The target was a DUF192 domain-containing protein from a Candidatus Woesearchaeota archaeon, possibly a single domain of it: MLIPIKVNNQIIQAKLCNNILTRALGLLFSYKKSALLVSSKESRLKTSIHTFFMLNSIDVIWLDKDKRIIEIKTLKPFRHHTPKSKAKYILEIPSNTINNITKIDFKINI

Its binding site consisted mostly of loops, where lysines and arginines lay beside histidines and hydrophobic side chains. The starting design was a 71-residue minibinder with three helices: MSEEELLAKMLKEQMAEILKDVEDGDEEEDEEDEEKKKEVKGLYNAVKNSKNPAFVLFAFLYLVFFILPQN

Modelled complex:
């Protein structure tokens, strides 16, 4: 399911990953796609990201439960990263889609 | 250096970086995540001096897909 996410002053479409299967699959074998991963709880280790099966670099934005940006990192394929602070949401977008990311907003309908 | 030995060296370096990231947190973890940290550290300690490329590969895959899955 695609949902709109506001990034700075732009709207992007991202795959919503809010269950175990979709979080595990994420953008696996995808090319130039975006995803929003929703962790089951606020955590550092549960919001670790790897790119071992990706075909392009991604910008990864970790957000806390209040949707505040806590960390941004660009990952090349075949990398791993664990955020320094607990996160609830992870936005993955292809590298160089949006420069100087400072604001993120979205709405998840339950 | 054989292809197997080169791969094992690469995977050990990746596992060391993963361990560094896992240990380099700014916040206290809950009990589940503290146990995961111990598992990552224990697994890395088991592989760092191993000369068995198959064991290193298995340990790396176990780390990425079972200890620290995206979940």
């Amino acid at each position: 399911m695609l949902i709109p996410i506001k990034v700075n002053n732009q709207i992007i479409q991202a795959k919503l990953c809010n269950n175990i299967l979709t979080r595990a699959l994420g953008l696996l074998f995808s090319y130039k796609k975006s995803a929003l991963l929703v962790s089951s709880k606020e955590s550092r280790l549960k919001t670790s990201i790897h790119t071992f099966f990706m075909l392009n670099s991604i910008d990864v934005i970790w957000l806390d439960k209040d949707k505040r940006i806590i960390e941004i990192k660009t990952l090349k394929p075949f990398r791993h990263h664990t955020p320094k602070s607990k996160a609830k949401y992870i936005l993955e977008i292809p590298s160089n889609t949006i420069n100087n990311i400072t604001k993120i907003d979205f709405k998840i309908n339950i | 250096m054989s292809e197997e030995e080169l791969l094992a060296k690469m995977l050990k370096e990746q596992m060391a970086e993963i361990l560094k990231d896992v240990e380099d947190g700014d916040e206290e973890e809950d009990e589940e995540d503290e146990e995961k940290k111990k598992e990552v550290k224990g697994l890395y300690n088991a592989v760092k001096n191993s000369k068995n490329p198959a064991f290193v590969l298995f340990a790396f895959l176990y780390l990425v897909f079972f200890i620290l899955p995206q979940n």

All structures and binding effects described here were predicted by computer, and none is an experimental finding.

The first mutant carried D24G, in the binder's loop after helix 1, where the aspartate had formed a salt bridge with target K84. Benchmarked against the start, it ranked about equally for predicted binding. The glycine only grazed target R44, while binder V22 and K37 gained packing against target L45. The salt bridge seemed dispensable, but the start remained the working design.

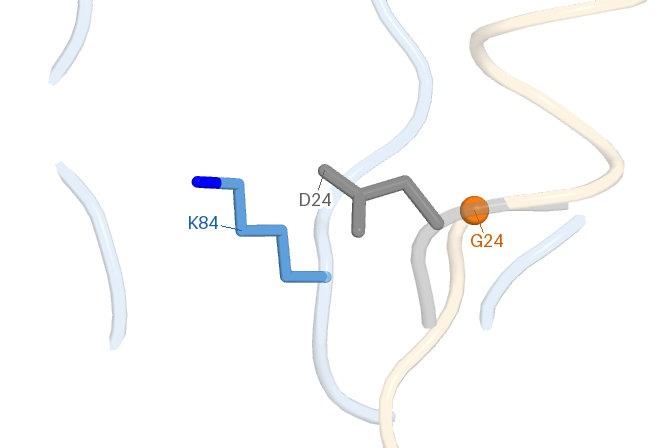
D24G near target K84, with the old side chain in gray, the new residue in orange and the target in blue. Each close-up shows one of several predicted models, with close polar atoms joined by dashes; the description keeps to bonds found in a majority of the models.

E32W replaced a helix 2 glutamate that had paired with target K41 and K46. My read of the prediction was a large loss in affinity. The mutant could not be placed reliably on the target and was dropped. A bulky, neutral ring was probably a poor substitute for an acid facing lysines.

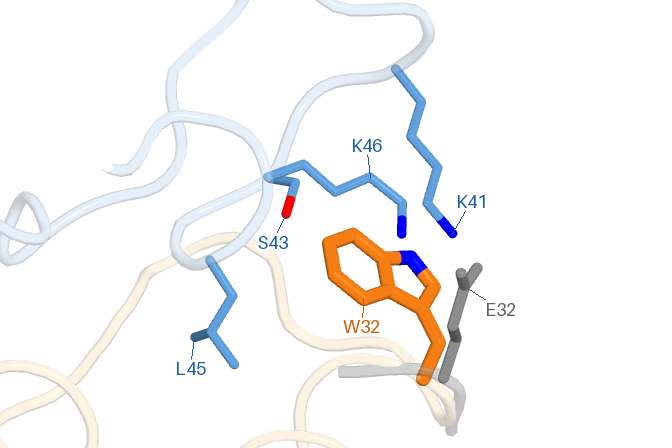
E32W laid onto the earlier pose, with target K41, S43, L45 and K46.

F60Y added a hydroxyl to a helix 3 ring that rested against target F52. With it in place, modelled binding was stronger, and this became the working design. The tyrosine still met F52. Elsewhere, binder V22 gained packing with target L45, binder E32 with target K46, and binder D33 hydrogen-bonded to the L45 backbone. The hydroxyl had no evident partner, so the benefit may have been indirect.

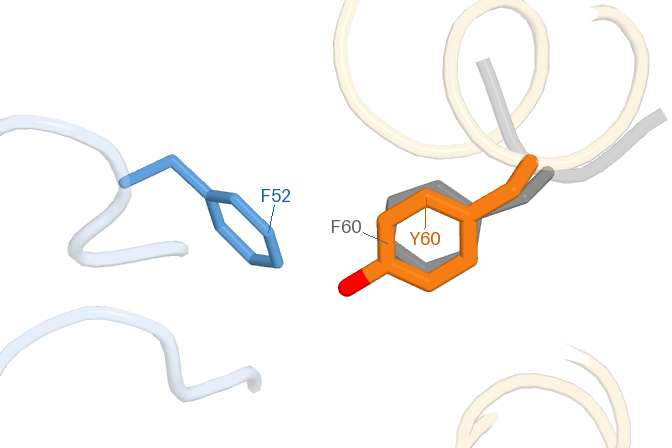
F60Y beside target F52.

D30Q, F65M and N71T came together. Loop residue D30 had paired with target K41, and F65 in helix 3 had touched target H50 and F53. The binder's terminal N71 had lain against target L25 and hydrogen-bonded with R23, L27, L28 and H50. Against the working design, the mutant ranked far lower for predicted binding. It gave no dependable structure, and no single mutation could be blamed.

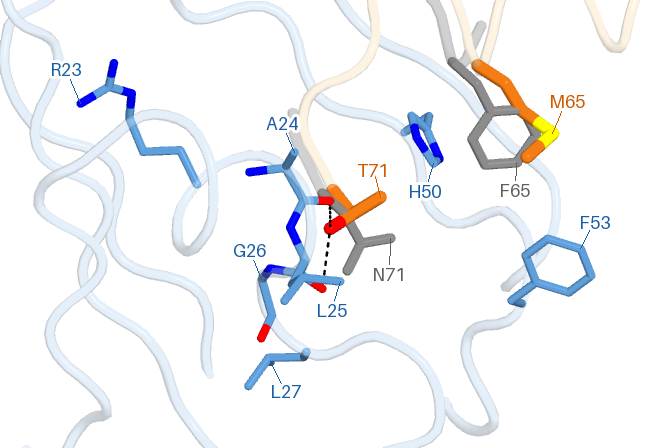
N71T and F65M, with target R23 to L27, H50 and F53.

D26Y changed a binder loop residue whose backbone bonded to that of target K84. The computed result suggested no real difference in affinity, and it was not kept. The tyrosine preserved that bond and leaned against K84, while binder L68 reached target S48. A backbone contact could plausibly tolerate very different side chains.

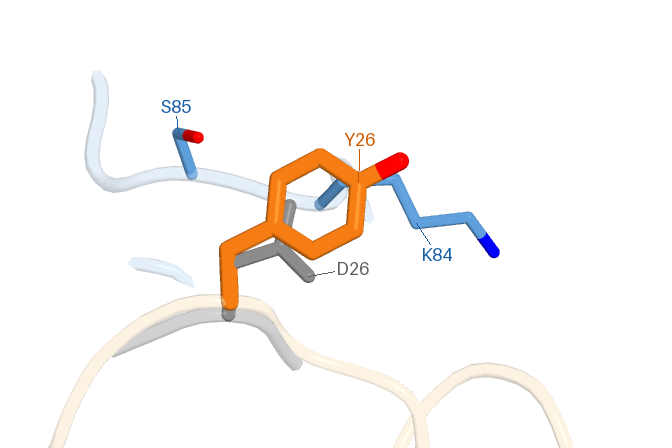
D26Y beside target K84 and S85.

E29D shortened a loop acid that lay against target R44 in a salt bridge. With it in place, predicted binding was stronger, and it joined the working design. The aspartate retained those interactions, although binder D33 lost its salt bridge to target K46. The contacts did not explain the gain, though a shorter side chain may have given up less freedom on binding.

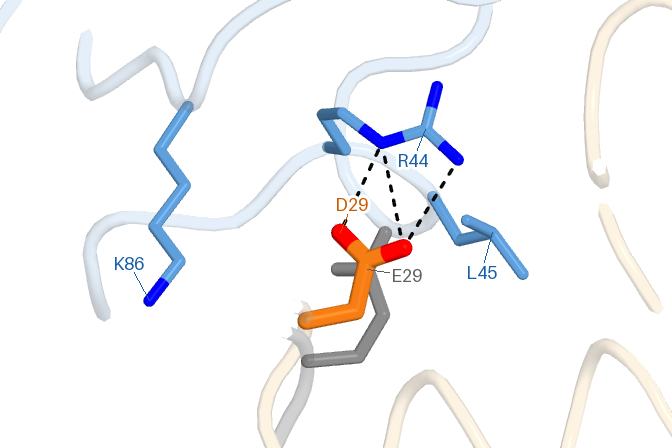
E29D with target R44, L45 and K86.

The next mutant combined L11A in helix 1 and L43I in helix 2, neither at a steady contact, with D26L, which faced target K84. It ranked above the working design for predicted binding, and all three were carried forward. L26 held K84 as the aspartate had, A11 and I43 stayed off the interface, and binder N71 gained packing with target G26. The credit could not be assigned to any one mutation.

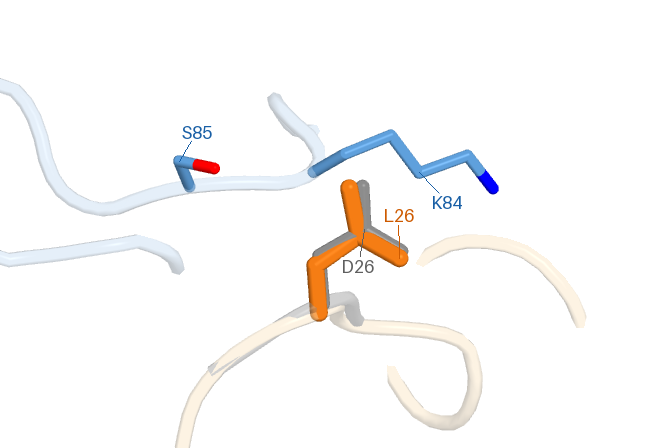
D26L beside target K84 and S85.

E34Q neutralized a helix 2 residue with no lasting target contact. I read the prediction as probably no real change in affinity, and E34 stayed. The glutamine also found no partner, which may explain the tolerance, although binder D29 and N71 lost packing with target R44 and G26, respectively.

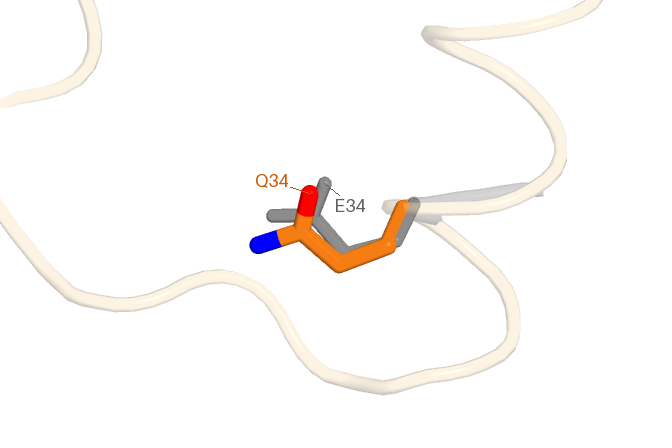
E34Q, with no target residue near enough to be drawn.

D21N altered a helix 1 residue hydrogen-bonded to target H81, alongside Y60F and V64I in helix 3, where both old residues touched target F52 and the valine also met H50. Modelled binding was about the same, so the working design stood. N21 merely brushed the target, F60 and I64 preserved the packing, and binder Q14 gained a bond to the backbone of target F78. Gains and losses may have cancelled.

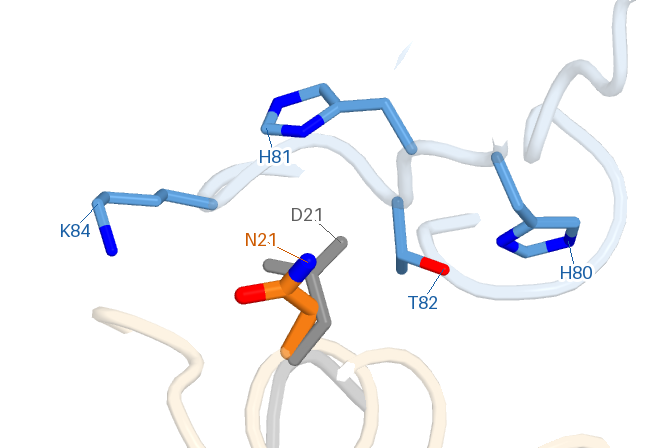
D21N with target H80, H81, T82 and K84.

I18V and E23D in helix 1 accompanied L68I in the binder's tail. I18 had touched target H80, E23 had skimmed target R44, and L68 had contacted target L45 and H80. Benchmarked against the working design, the mutant ranked far lower for computed binding. V18 and I68 both still reached H80, but I68 lost L45 and D23 had no stable contact. Isoleucine's earlier branching may have fitted poorly, though it was not tested alone.

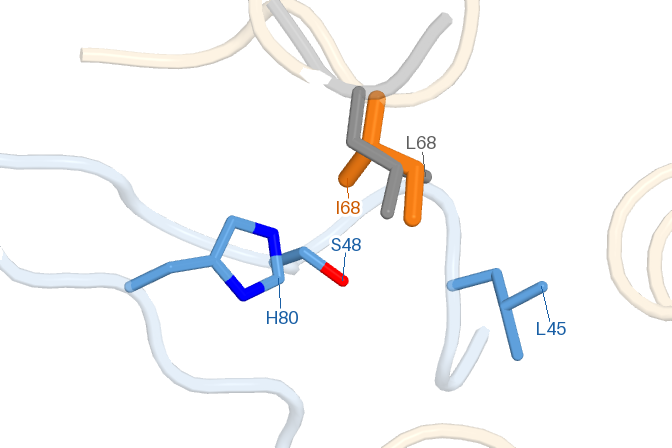
L68I with target L45, S48 and H80.

L26N, facing target K84, came with the tail mutations Q70K and N71Y. Binder Q70 had engaged target R23, L37, K46 and H50, while N71 had bonded to target H50 and the loop from R23 to L28. The prediction pointed to a large loss in affinity. N26 retained its contacts, but K70 now paired with target E92 and touched L37 and I49, and Y71 rested on target I20 and A24. These contacts apparently could not replace the tail's hydrogen bonds.

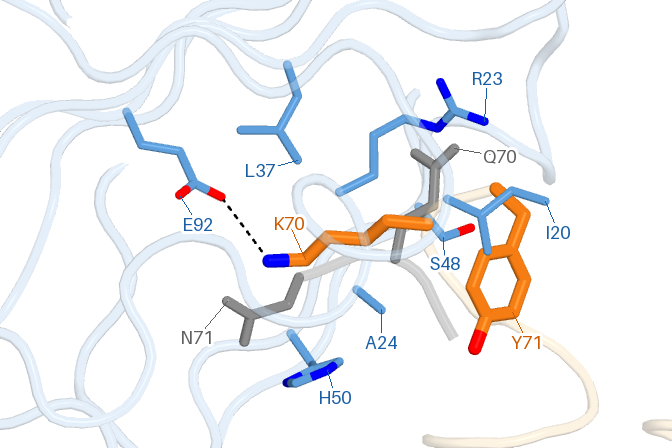
N71Y and Q70K, with the old binder laid onto the new pose near target I20, R23, A24, L37, H50 and E92.

Y60L removed the helix 3 ring that lay against target F52. With leucine there, predicted binding was far weaker. It touched target F52 and F78, but the binder shifted: M10 and Q14 gained packing on that patch, while V22 and L26 lost their backbone bonds to target R44 and K84. An aromatic ring at position 60 probably helped to seat the whole binder.

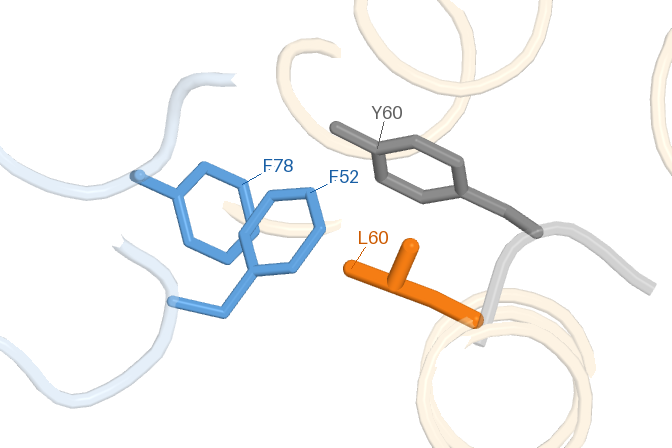
Y60L with target F52 and F78.

E32N put a short amide in place of the helix 2 acid bridging target K41 and K46. The mutant ranked far below the working design for predicted binding, and no trustworthy bound arrangement emerged. Since both tryptophan and asparagine had fared badly, the position likely needed glutamate's charge, its reach, or both.

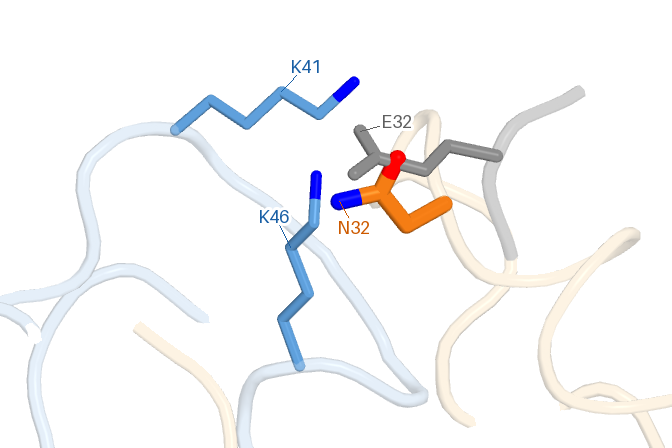
E32N laid onto the earlier pose, with target K41 and K46.

D33A trimmed a helix 2 aspartate that hydrogen-bonded to target S43 and the backbone of R44 and L45, and also touched L45. My read was a large drop in computed affinity. Alanine kept only the L45 packing, and binder L26, E27 and D29 also lost contacts. The carboxylate, well suited to accepting bonds from backbone amides, had probably anchored this region.

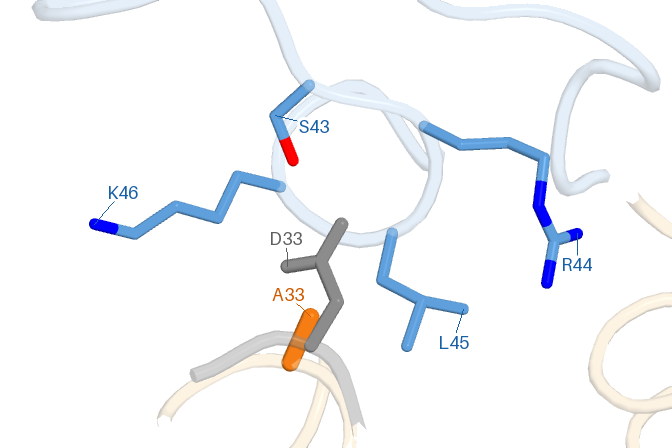
D33A with target S43, R44, L45 and K46.

E3L and Q14H changed helix 1 residues that then had no steady contacts, while D24G again removed the loop aspartate bound to target K84. With these in place, modelled binding was stronger, and all three entered the working design. H14 settled against target F52 and R79, L3 remained off the interface, and G24 only grazed target R44. The histidine ring was a plausible but unproven source of the gain, given that D24G alone had made little difference earlier.

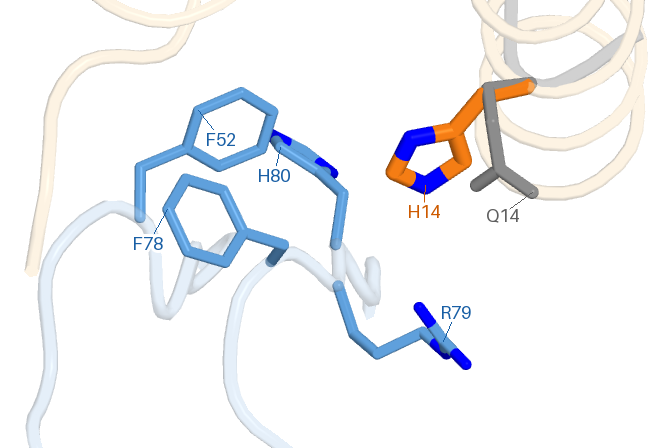
Q14H with target F52, F78, R79 and H80.

K37S, Y60F and N71D followed. In helix 2, K37 had touched target L45 near the similarly charged R44. Y60 had met target F52, and N71 had gripped target H50 and the R23 loop. Against the working design, the mutant ranked far lower for predicted binding. S37 scarcely reached L45, F60 kept F52, and D71 turned to a salt bridge with R23 and bonds to target S40. Unlike asparagine, aspartate lacks a side-chain hydrogen-bond donor, which may have displaced the tail, although the other mutations could have contributed.

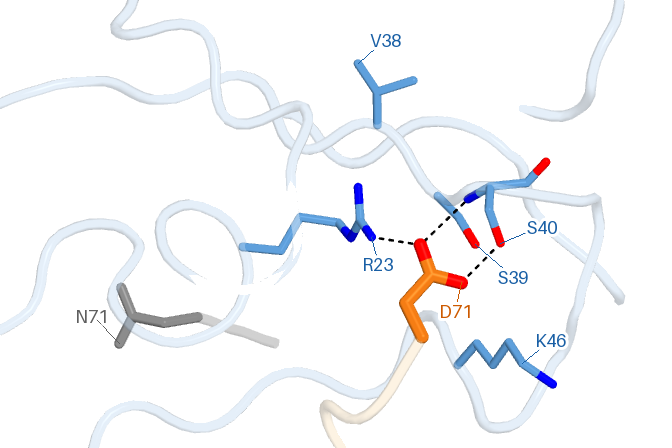
N71D, with the old binder laid onto the new pose near target R23, S40 and K46.

H14S and I18N in helix 1 came with G25L in the following loop. H14 had contacted target F52 and R79, I18 had met target H80, and G25 had skirted target R44 and K84. I read the prediction as a large loss in affinity. No reliable complex was obtained, so lost packing and a less flexible loop remained only possible explanations.

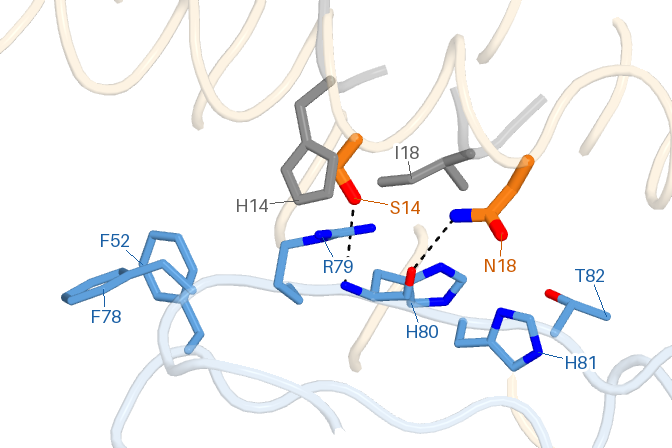
H14S and I18N, with target F52 and F78 to T82.

The best design overall carried E3L, L11A, Q14H, D24G, D26L, E29D, L43I and F60Y. It ranked far above the start for predicted binding and had a confidently modelled interface. Its sequence was: MSLEELLAKMAKEHMAEILKDVEGGLEEDDEEDEEKKKEVKGIYNAVKNSKNPAFVLFAYLYLVFFILPQN

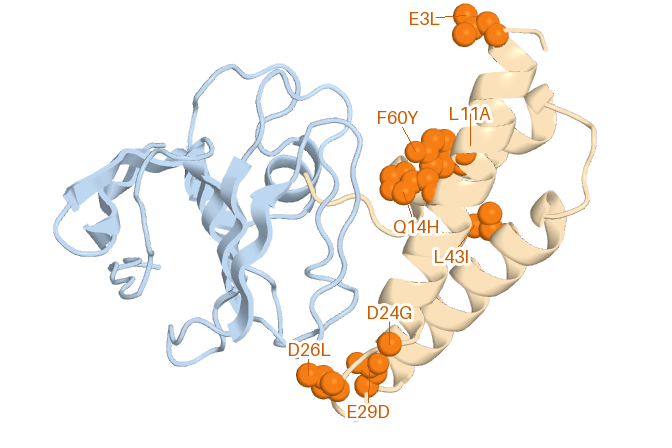
The final complex, with the target in pale blue, the binder in pale orange and side chains that differ from the start as orange spheres.

The predictions favored a binder that met the target's basic K41 to K46 loop with acids, particularly glutamate at 32 and aspartates at 29 and 33. Against target F52 they favored an aromatic ring at 60, with tyrosine ahead in the only direct comparison with phenylalanine. Binder H14, I18, V64, F65 and L68 supplied further packing, and the amides Q70 and N71 tied the tail to target R23 and H50, though these were only ever mutated in groups. Binder positions 24, 26 and 34 appeared tolerant. The predictions argued against removing the acid at 32 or 33 or the ring at 60 and, less certainly, against shrinking the packing residues of helix 1 or altering the tail's leucine and amides.